Q: What is the target, and where is its site?

A: It is a YopX domain-containing protein from Aliiroseovarius, possibly just one domain. The site spans strands and loops, mixing acidic and hydrophobic side chains. All structures and binding changes here come from computation, not laboratory measurement.

Q: The target sequence is MQVSLSKIINSSTFECSLGSFSAQLIGAKSYNVGDFFELDTTEVFERDLNLFQSVDEPGIIWDGERNWLTGILENILDRDTAILRIHDSQLLFEYSGSLVGFKDLPVSLMAMRLQLFPIEY

The starting nanobody is QVQLVESGGGLVQPGGSLRLSCAASGSSFSQYAMGWYRQAPGEQRESVASMRRNGRTKYADSVKGRFTISRDNAKNTVALQMNSLKPEDTAVYYCHAIVSEGNRLESYWGQGTQVTVSS

The two are predicted to dock like this:
């Protein structure tokens, strides 16, 4: 998922148009407000994926310990790999269980750590 | 736009090895995942192996322990080392990439390379 940083709070905490998040910056030595990055996540375990009846506020919330990513679940590859749609943005993630039957459902996923990668030219 | 170019296919005896390579190129290049699919005649295309940008790998159960996916970030390539090949591995192998283009993920496919395992 490509994001532009709207605010740099500290060395590991940022804002974009989707909300606030905590991430590890990979391979970049300097960054500024307005810079673009690839936002990525680690594997999602069964307890870290929550289904909801509806999505009132899609986005990213950093609660001081965890990142919560809320949107609509999509599936493009196989039974355990899906895309989370957050507004017009898409995040690829892998799930330790099966995603069969969850397509097009509203979800929130928890990530202890996100990763930011530089955009390659 | 991203272009994917496969190489390394061919004819090999059962128990043999092949190494497939896929190079990705284009004006905007932010790989989210790269990998390999295969399709045998009369069958649906199936996932074989994939690697995410963070180095995480996944394999089809039928190839675990025999196939190894690897990536060279300096050359923007992904490779599939195929060992202990069996006749059922005979298929067209497709390079696949998921690329971030702005706020969207886009899927790109290579033209495919034939792998034939027969005595």
């Amino acid at each position: 998922m490509q994001v532009s940083l709207s605010k740099i709070i500290n060395s590991s905490t940022f804002e974009c148009s989707l909300g606030s998040f905590s991430a590890q910056l990979i391979g970049a030595k300097s960054y500024n407000v307005g810079d673009f990055f690839e936002l990525d996540t680690t594997e999602v375990f069964e307890r870290d994926l929550n289904l909801f009846q509806s999505v009132d506020e899609p986005g990213i919330i950093w609660d001081g310990e965890r990142n919560w990513l809320t949107g609509i679940l999509e599936n493009i590859l196989d039974r355990d790999t899906a895309i989370l749609r957050i507004h017009d943005s898409q995040l690829l993630f892998e799930y330790s269980g099966s995603l069969v039957g969850f397509k097009d459902l509203p979800v929130s996923l928890m990530a202890m750590r996100l990763q930011l990668f530089p955009i390659e030219y | 736009q991203v272009q994917l170019v496969e190489s390394g296919g061919g004819l090999v005896q059962p128990g043999g090895s092949l190494r497939l390579s896929c190079a990705a190129s284009g004006s905007s290049f932010s790989q989210y995942a790269m990998g390999w699919y295969r399709q045998a005649p009369g069958e649906q295309r199936e996932s074989v192996a994939s690697m995410r940008r963070n180095g995480r790998t996944k394999y089809a159960d039928s190839v675990k322990g025999r196939f190894t996916i690897s990536r060279d970030n300096a050359k923007n390539t992904v490779a599939l080392q195929m060992n202990s090949l069996k006749p059922e591995d005979t298929a067209v192998y497709y390079c696949h990439a998921i690329v971030s283009e702005g706020n969207r993920l886009e899927s790109y496919w290579g033209q495919g390379t034939q792998v034939t395992v027969s005595s």

How are residues numbered?

A: Sequentially along each chain, without an antibody numbering scheme. Replaced residues belong to the nanobody and their contact partners to the target. Each variant is made from, and compared with, the best design so far.

Q: What does Ser27Asp + Arg52Ile + Arg53Lys do?

A: Computed binding goes down, and the starting design stays. In CDR2, Arg52 originally forms a salt bridge with Asp40 and Arg53 packs against Glu38 and Phe117; CDR1's Ser27 grazes Tyr121. The variant has no reliable pose, but losing positive charge beside an acidic surface may hurt.

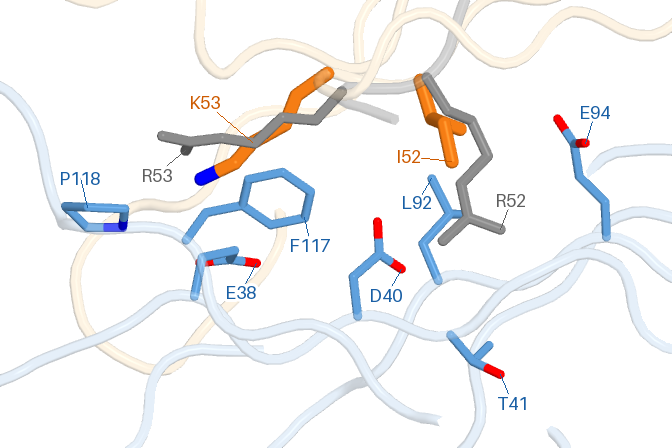
Arg52Ile and Arg53Lys near the target's Glu38, Asp40 and Phe117, with old side chains gray, new ones orange and target residues blue. Each close-up shows one of several predicted models, with close polar atoms joined by dashes; only those that persist from model to model count as bonds in the text.

Q: And Arg56Ser?

A: It is predicted to be tolerated, with no gain, so it is not kept. Serine gives up this CDR2 arginine's salt bridges to Glu43 and Glu94, which seem dispensable in this design.

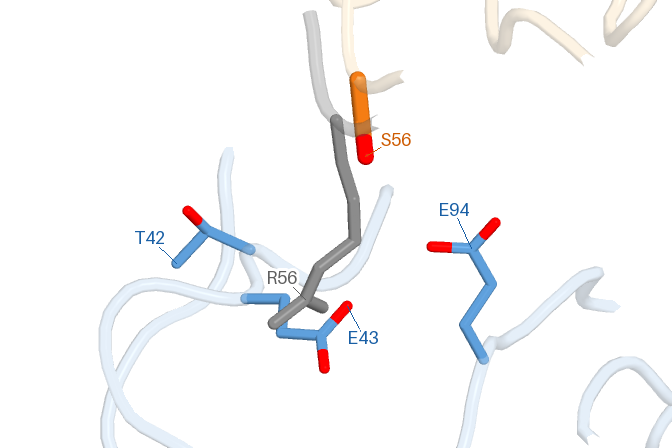
Arg56Ser beside the target's Thr42, Glu43 and Glu94.

Q: What about Ile98Phe + Gly102Ala + Leu105Tyr in CDR3?

A: Predicted binding is reduced, and the starting design stands. Ile98 and Leu105 originally share Leu92, with Leu105 also against Ile83, while Gly102 skims Gln2. Aromatic rings may crowd this hydrophobic patch, though the variant's placement is uncertain.

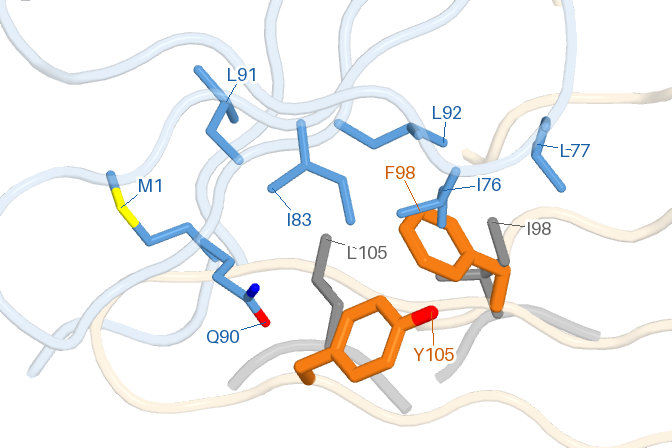
Ile98Phe and Leu105Tyr laid onto the earlier pose, near the target's Ile83, Gln90 and Leu92.

Q: How does Ser28Asn + Arg53Leu fare?

A: Computed binding goes up, making this the best design so far. Leu53 packs against Glu38 and Phe117 as arginine does, so a hydrophobic side chain apparently suffices beside that ring. In CDR1, Asn28 brushes Glu120 and Tyr121, where serine has no lasting contact. Either replacement could be responsible.

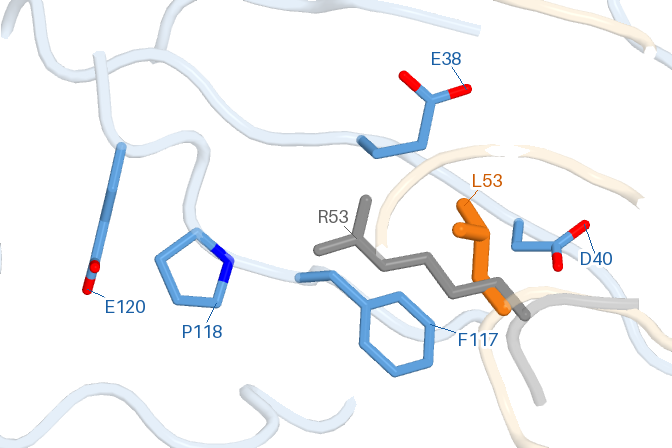
Arg53Leu beside the target's Glu38 and Phe117.

Q: What comes of Ala33Arg + Lys58Arg + Glu101Arg?

A: The combination is predicted to be advantageous and is carried forward. Where CDR1's Ala33 only grazes Leu92, arginine packs against it and forms salt bridges with Glu38 and Asp40. Arg58 in CDR2 keeps lysine's bridge to Asp80 but not to Glu43, and position 101 makes no stable contact either way. Added positive charge plausibly suits this acidic target.

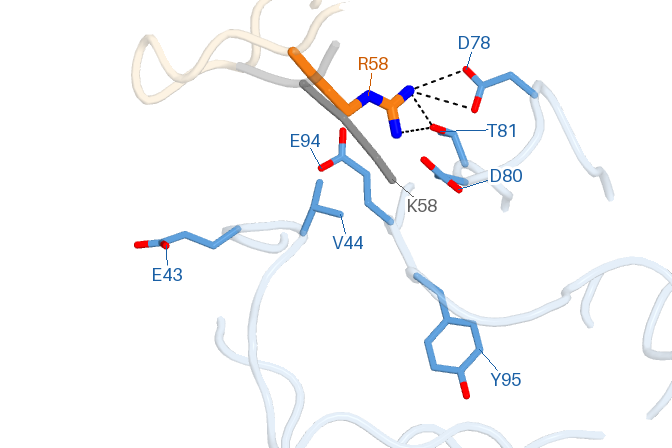
Lys58Arg near the target's Glu43, Asp80 and Glu94.

Q: And Asn103Gly + Arg104Tyr?

A: This variant is expected to be a weaker binder and is dropped. Gly103 keeps the backbone pairing with Gln90 but loses asparagine's hydrogen bond to the Asp88 backbone and its packing on Ser89. Tyr104 removes a like-charge approach to Arg85, yet only brushes Gln90, where arginine packs. The lost contacts may outweigh that relief.

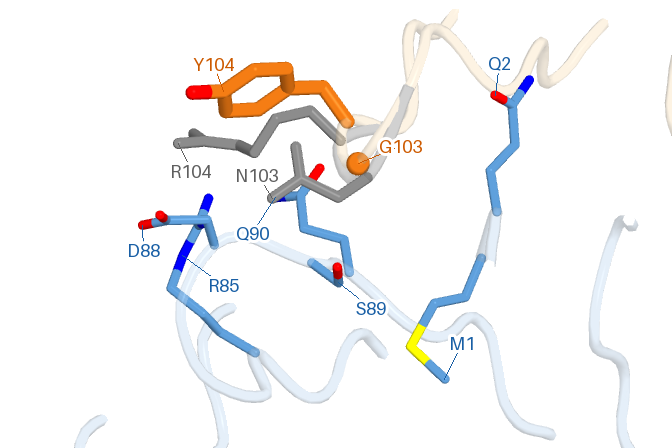
Asn103Gly and Arg104Tyr near the target's Arg85, Asp88, Ser89 and Gln90.

Q: What does Phe29Leu + Tyr32Leu do in CDR1?

A: Predicted binding is improved, and both replacements stay. Neither old residue holds a steady contact at this stage, nor does Leu29, but Leu32 packs against Glu38 and Leu92. The nanobody's Arg33 also switches from Glu38 and Asp40 to Asp78 and Thr81. The smaller side chains may let the loop settle differently.

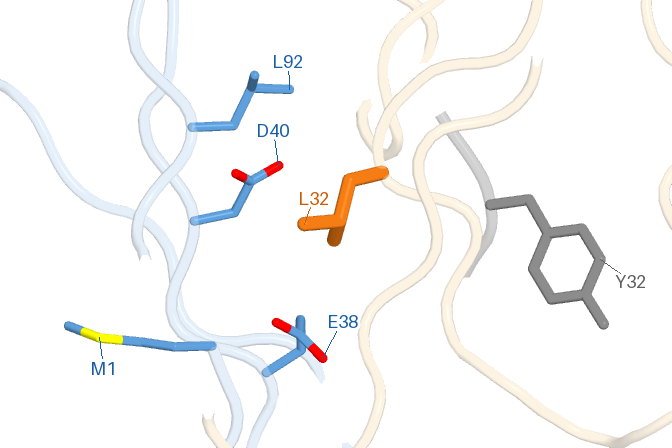
Tyr32Leu, with the old binder laid onto the new pose, near the target's Glu38 and Leu92.

Q: How about Leu32Phe + Ser100Ile?

A: Computed binding goes down sharply, so neither is adopted. No dependable pose emerges. Isoleucine cannot supply Ser100's side-chain hydrogen bond to Glu38, and phenylalanine may be too bulky for Leu32's place against Glu38 and Leu92.

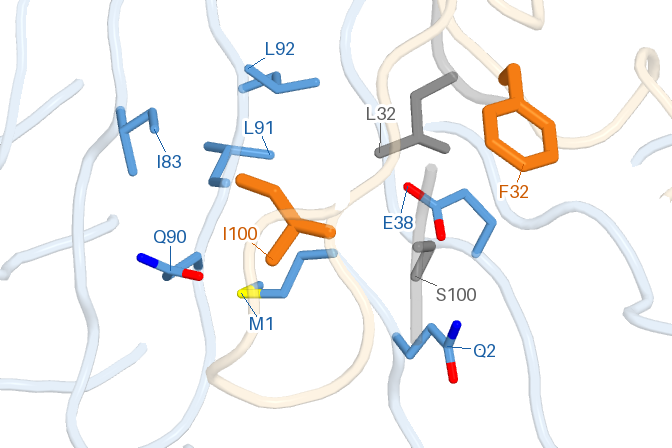
Leu32Phe and Ser100Ile near the target's Glu38 and Leu92.

Q: And Arg58Gly + Arg104Phe?

A: The pair is predicted to be very damaging and is discarded. Glycine forfeits Arg58's salt bridges to Asp80 and Glu94, while Phe104 keeps only a glancing contact with Gln90. Both remove positive charge, which probably matters on this surface.

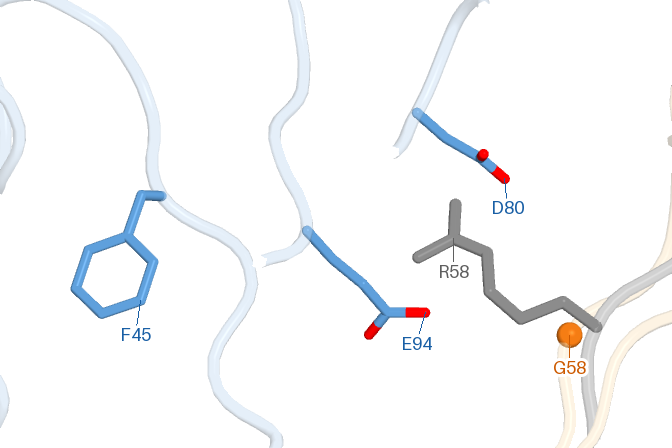
Arg58Gly near the target's Asp80 and Glu94.

Q: What happens with Arg33Ser alone?

A: Predicted binding is greatly reduced, so arginine stays. Serine just grazes Leu92, losing the salt bridge to Asp78 and the hydrogen bond to Thr81. It apparently lacks the reach and charge this position needs.

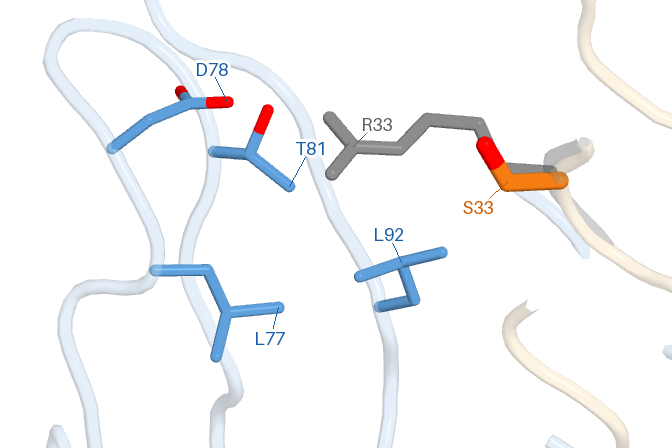
Arg33Ser near the target's Asp78, Thr81 and Leu92.

Q: What about Ser30Asp + Arg33Ile + Asn103Asp?

A: A much weaker binder is expected, and the variant is set aside. Its pose is unresolved, but isoleucine cannot reproduce Arg33's bonds to Asp78 and Thr81. The aspartates may also be repelled, since Ser30 lies near Glu38 and Asn103 against Asp88.

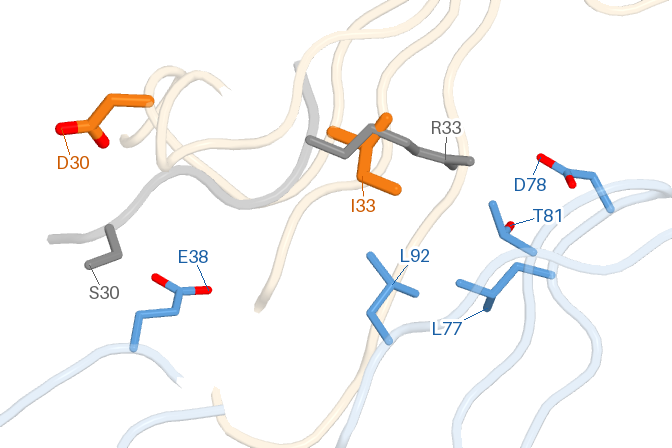
Ser30Asp and Arg33Ile near the target's Glu38, Asp78 and Thr81.

Q: And Ser30Asn?

A: Computed binding goes up, giving a new best design so far. Serine merely brushes Glu38, whereas asparagine hydrogen-bonds to the backbone of Pro118, Ile119 and Tyr121. Its longer, neutral amide seems well suited to holding the target's C-terminal tail.

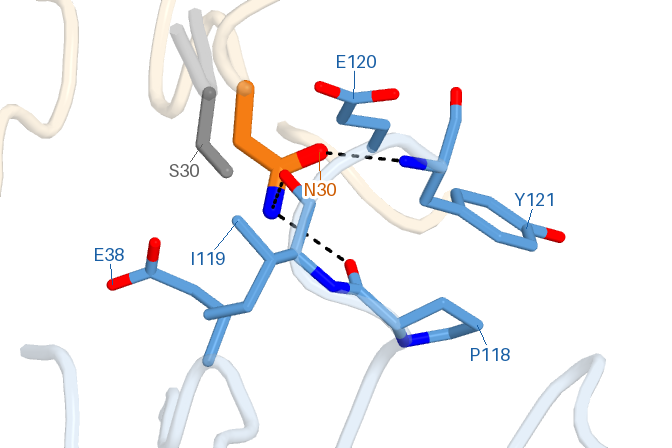
Ser30Asn near the target's Pro118, Ile119 and Tyr121.

Q: How does Leu32Gln + Arg33Ala + Arg58Lys fare?

A: Predicted binding is heavily reduced, and none is retained. Gln32 trades leucine's packing for a hydrogen bond to Glu38, Ala33 loses Asp78 and Thr81, and Lys58 bridges to Asp80 but no longer Glu94. The nanobody's Asn30 also releases the tail, so several losses may contribute.

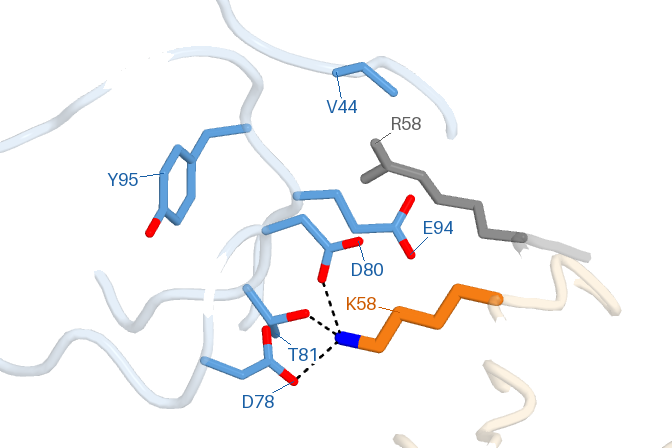
Arg58Lys near the target's Val44, Asp80 and Glu94.

Q: What does Arg33Ala do by itself?

A: It is predicted to be severely damaging, so Arg33 remains. The bonds to Asp78 and Thr81 vanish, as do those from the nanobody's Asn30 to the tail. This suggests that Arg33 also helps position the rest of CDR1.

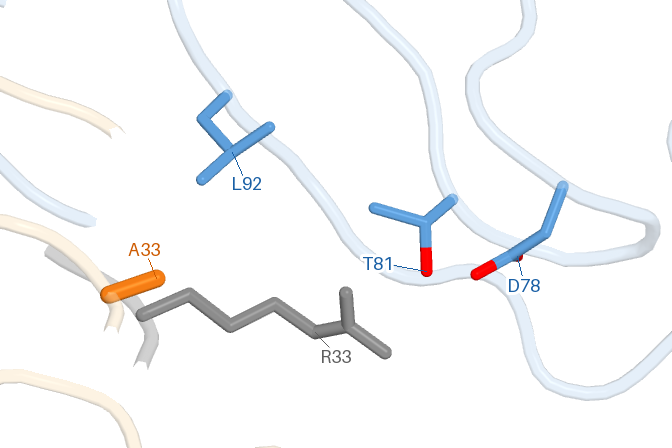
Arg33Ala near the target's Asp78, Thr81 and Leu92.

Q: And Arg33Lys + Leu53Ile?

A: Computed binding goes down, and the pair is not kept. Lysine preserves the bonds to Asp78 and Thr81 but not arginine's packing on Thr81 and Leu92. Ile53 keeps Phe117 while exchanging Tyr121 for Asp40. Shape may matter alongside charge, though the two effects cannot be separated.

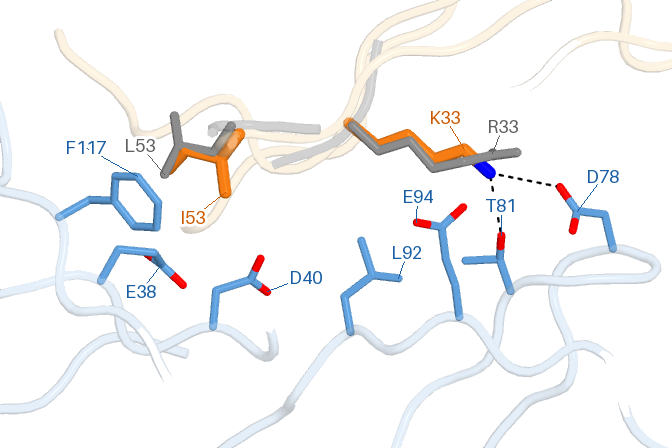
Arg33Lys and Leu53Ile near the target's Asp40, Asp78, Thr81 and Phe117.

Q: What about Ile98Thr + Leu105Pro?

A: This is expected to be a far weaker binder and is dropped. Both positions lose Leu92, with Thr98 packing on Leu77 instead. Proline, lacking a backbone NH, also gives up Leu105's hydrogen bond to Gln90. Hydrophobic cover and backbone pairing probably both suffer.

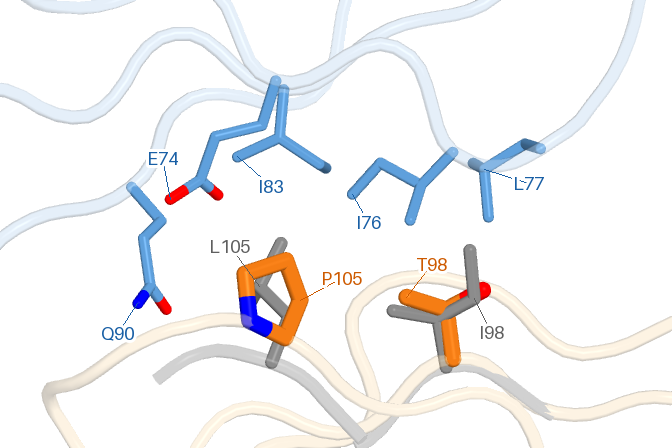
Ile98Thr and Leu105Pro, with the old binder laid onto the new pose, near the target's Leu77, Ile83 and Gln90.

Q: What does Arg56Gly do?

A: Predicted binding is reduced, so Arg56 stays. Glycine loses the hydrogen bond to the Thr42 backbone and the salt bridge to Glu94, and the nanobody's Asn30 lets go of the tail. Since serine is tolerated in the starting design, the cost may reflect the altered interface or glycine's flexibility.

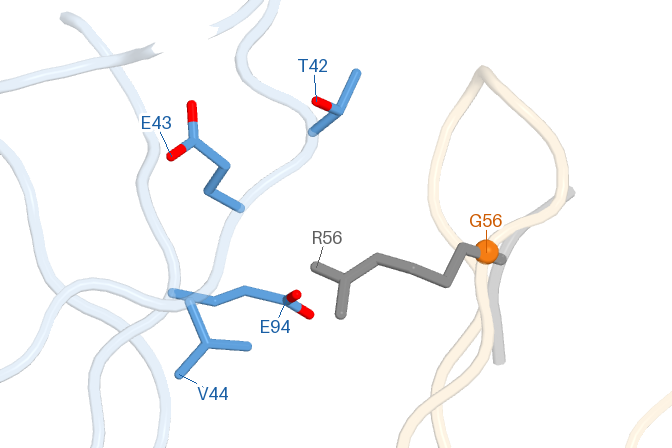
Arg56Gly near the target's Thr42 and Glu94.

Q: Which design is best overall?

A: The one carrying Ser28Asn + Phe29Leu + Ser30Asn + Tyr32Leu + Ala33Arg + Arg53Leu + Lys58Arg + Glu101Arg. It has a confidently modelled interface and is expected to be a much stronger binder than the start.

Its sequence is QVQLVESGGGLVQPGGSLRLSCAASGSNLNQLRMGWYRQAPGEQRESVASMRLNGRTRYADSVKGRFTISRDNAKNTVALQMNSLKPEDTAVYYCHAIVSRGNRLESYWGQGTQVTVSS

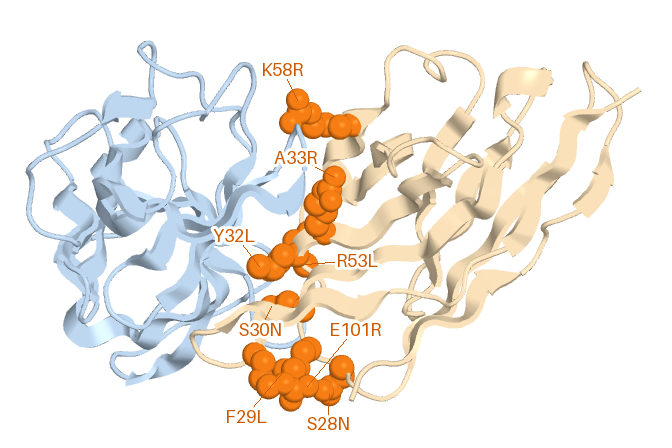
The final complex, with the target pale blue, the binder pale orange and side chains that differ from the start as orange spheres.

Q: What does this target want from a binder?

A: The predictions favor arginines facing its acidic residues: most clearly the nanobody's Arg33 against Asp78 and Thr81, supported by Arg52, Arg56 and Arg58 around Asp40, Asp80 and Glu94. They also favor asparagine at binder position 30 to hold the tail's backbone.

With less certainty, since these replacements come in groups, they favor aliphatic side chains at binder positions 32, 98 and 105 around the target's Leu92, and leucine at 53 against its Phe117. The nanobody's Ser100 and Asn103 supply hydrogen bonds, and CDR3 pairs with the backbone of the target's Gln90.

They disfavor short side chains at binder position 33 and glycine at 56, and probably added acidic residues, aromatic bulk around the target's Leu92, and proline at 105.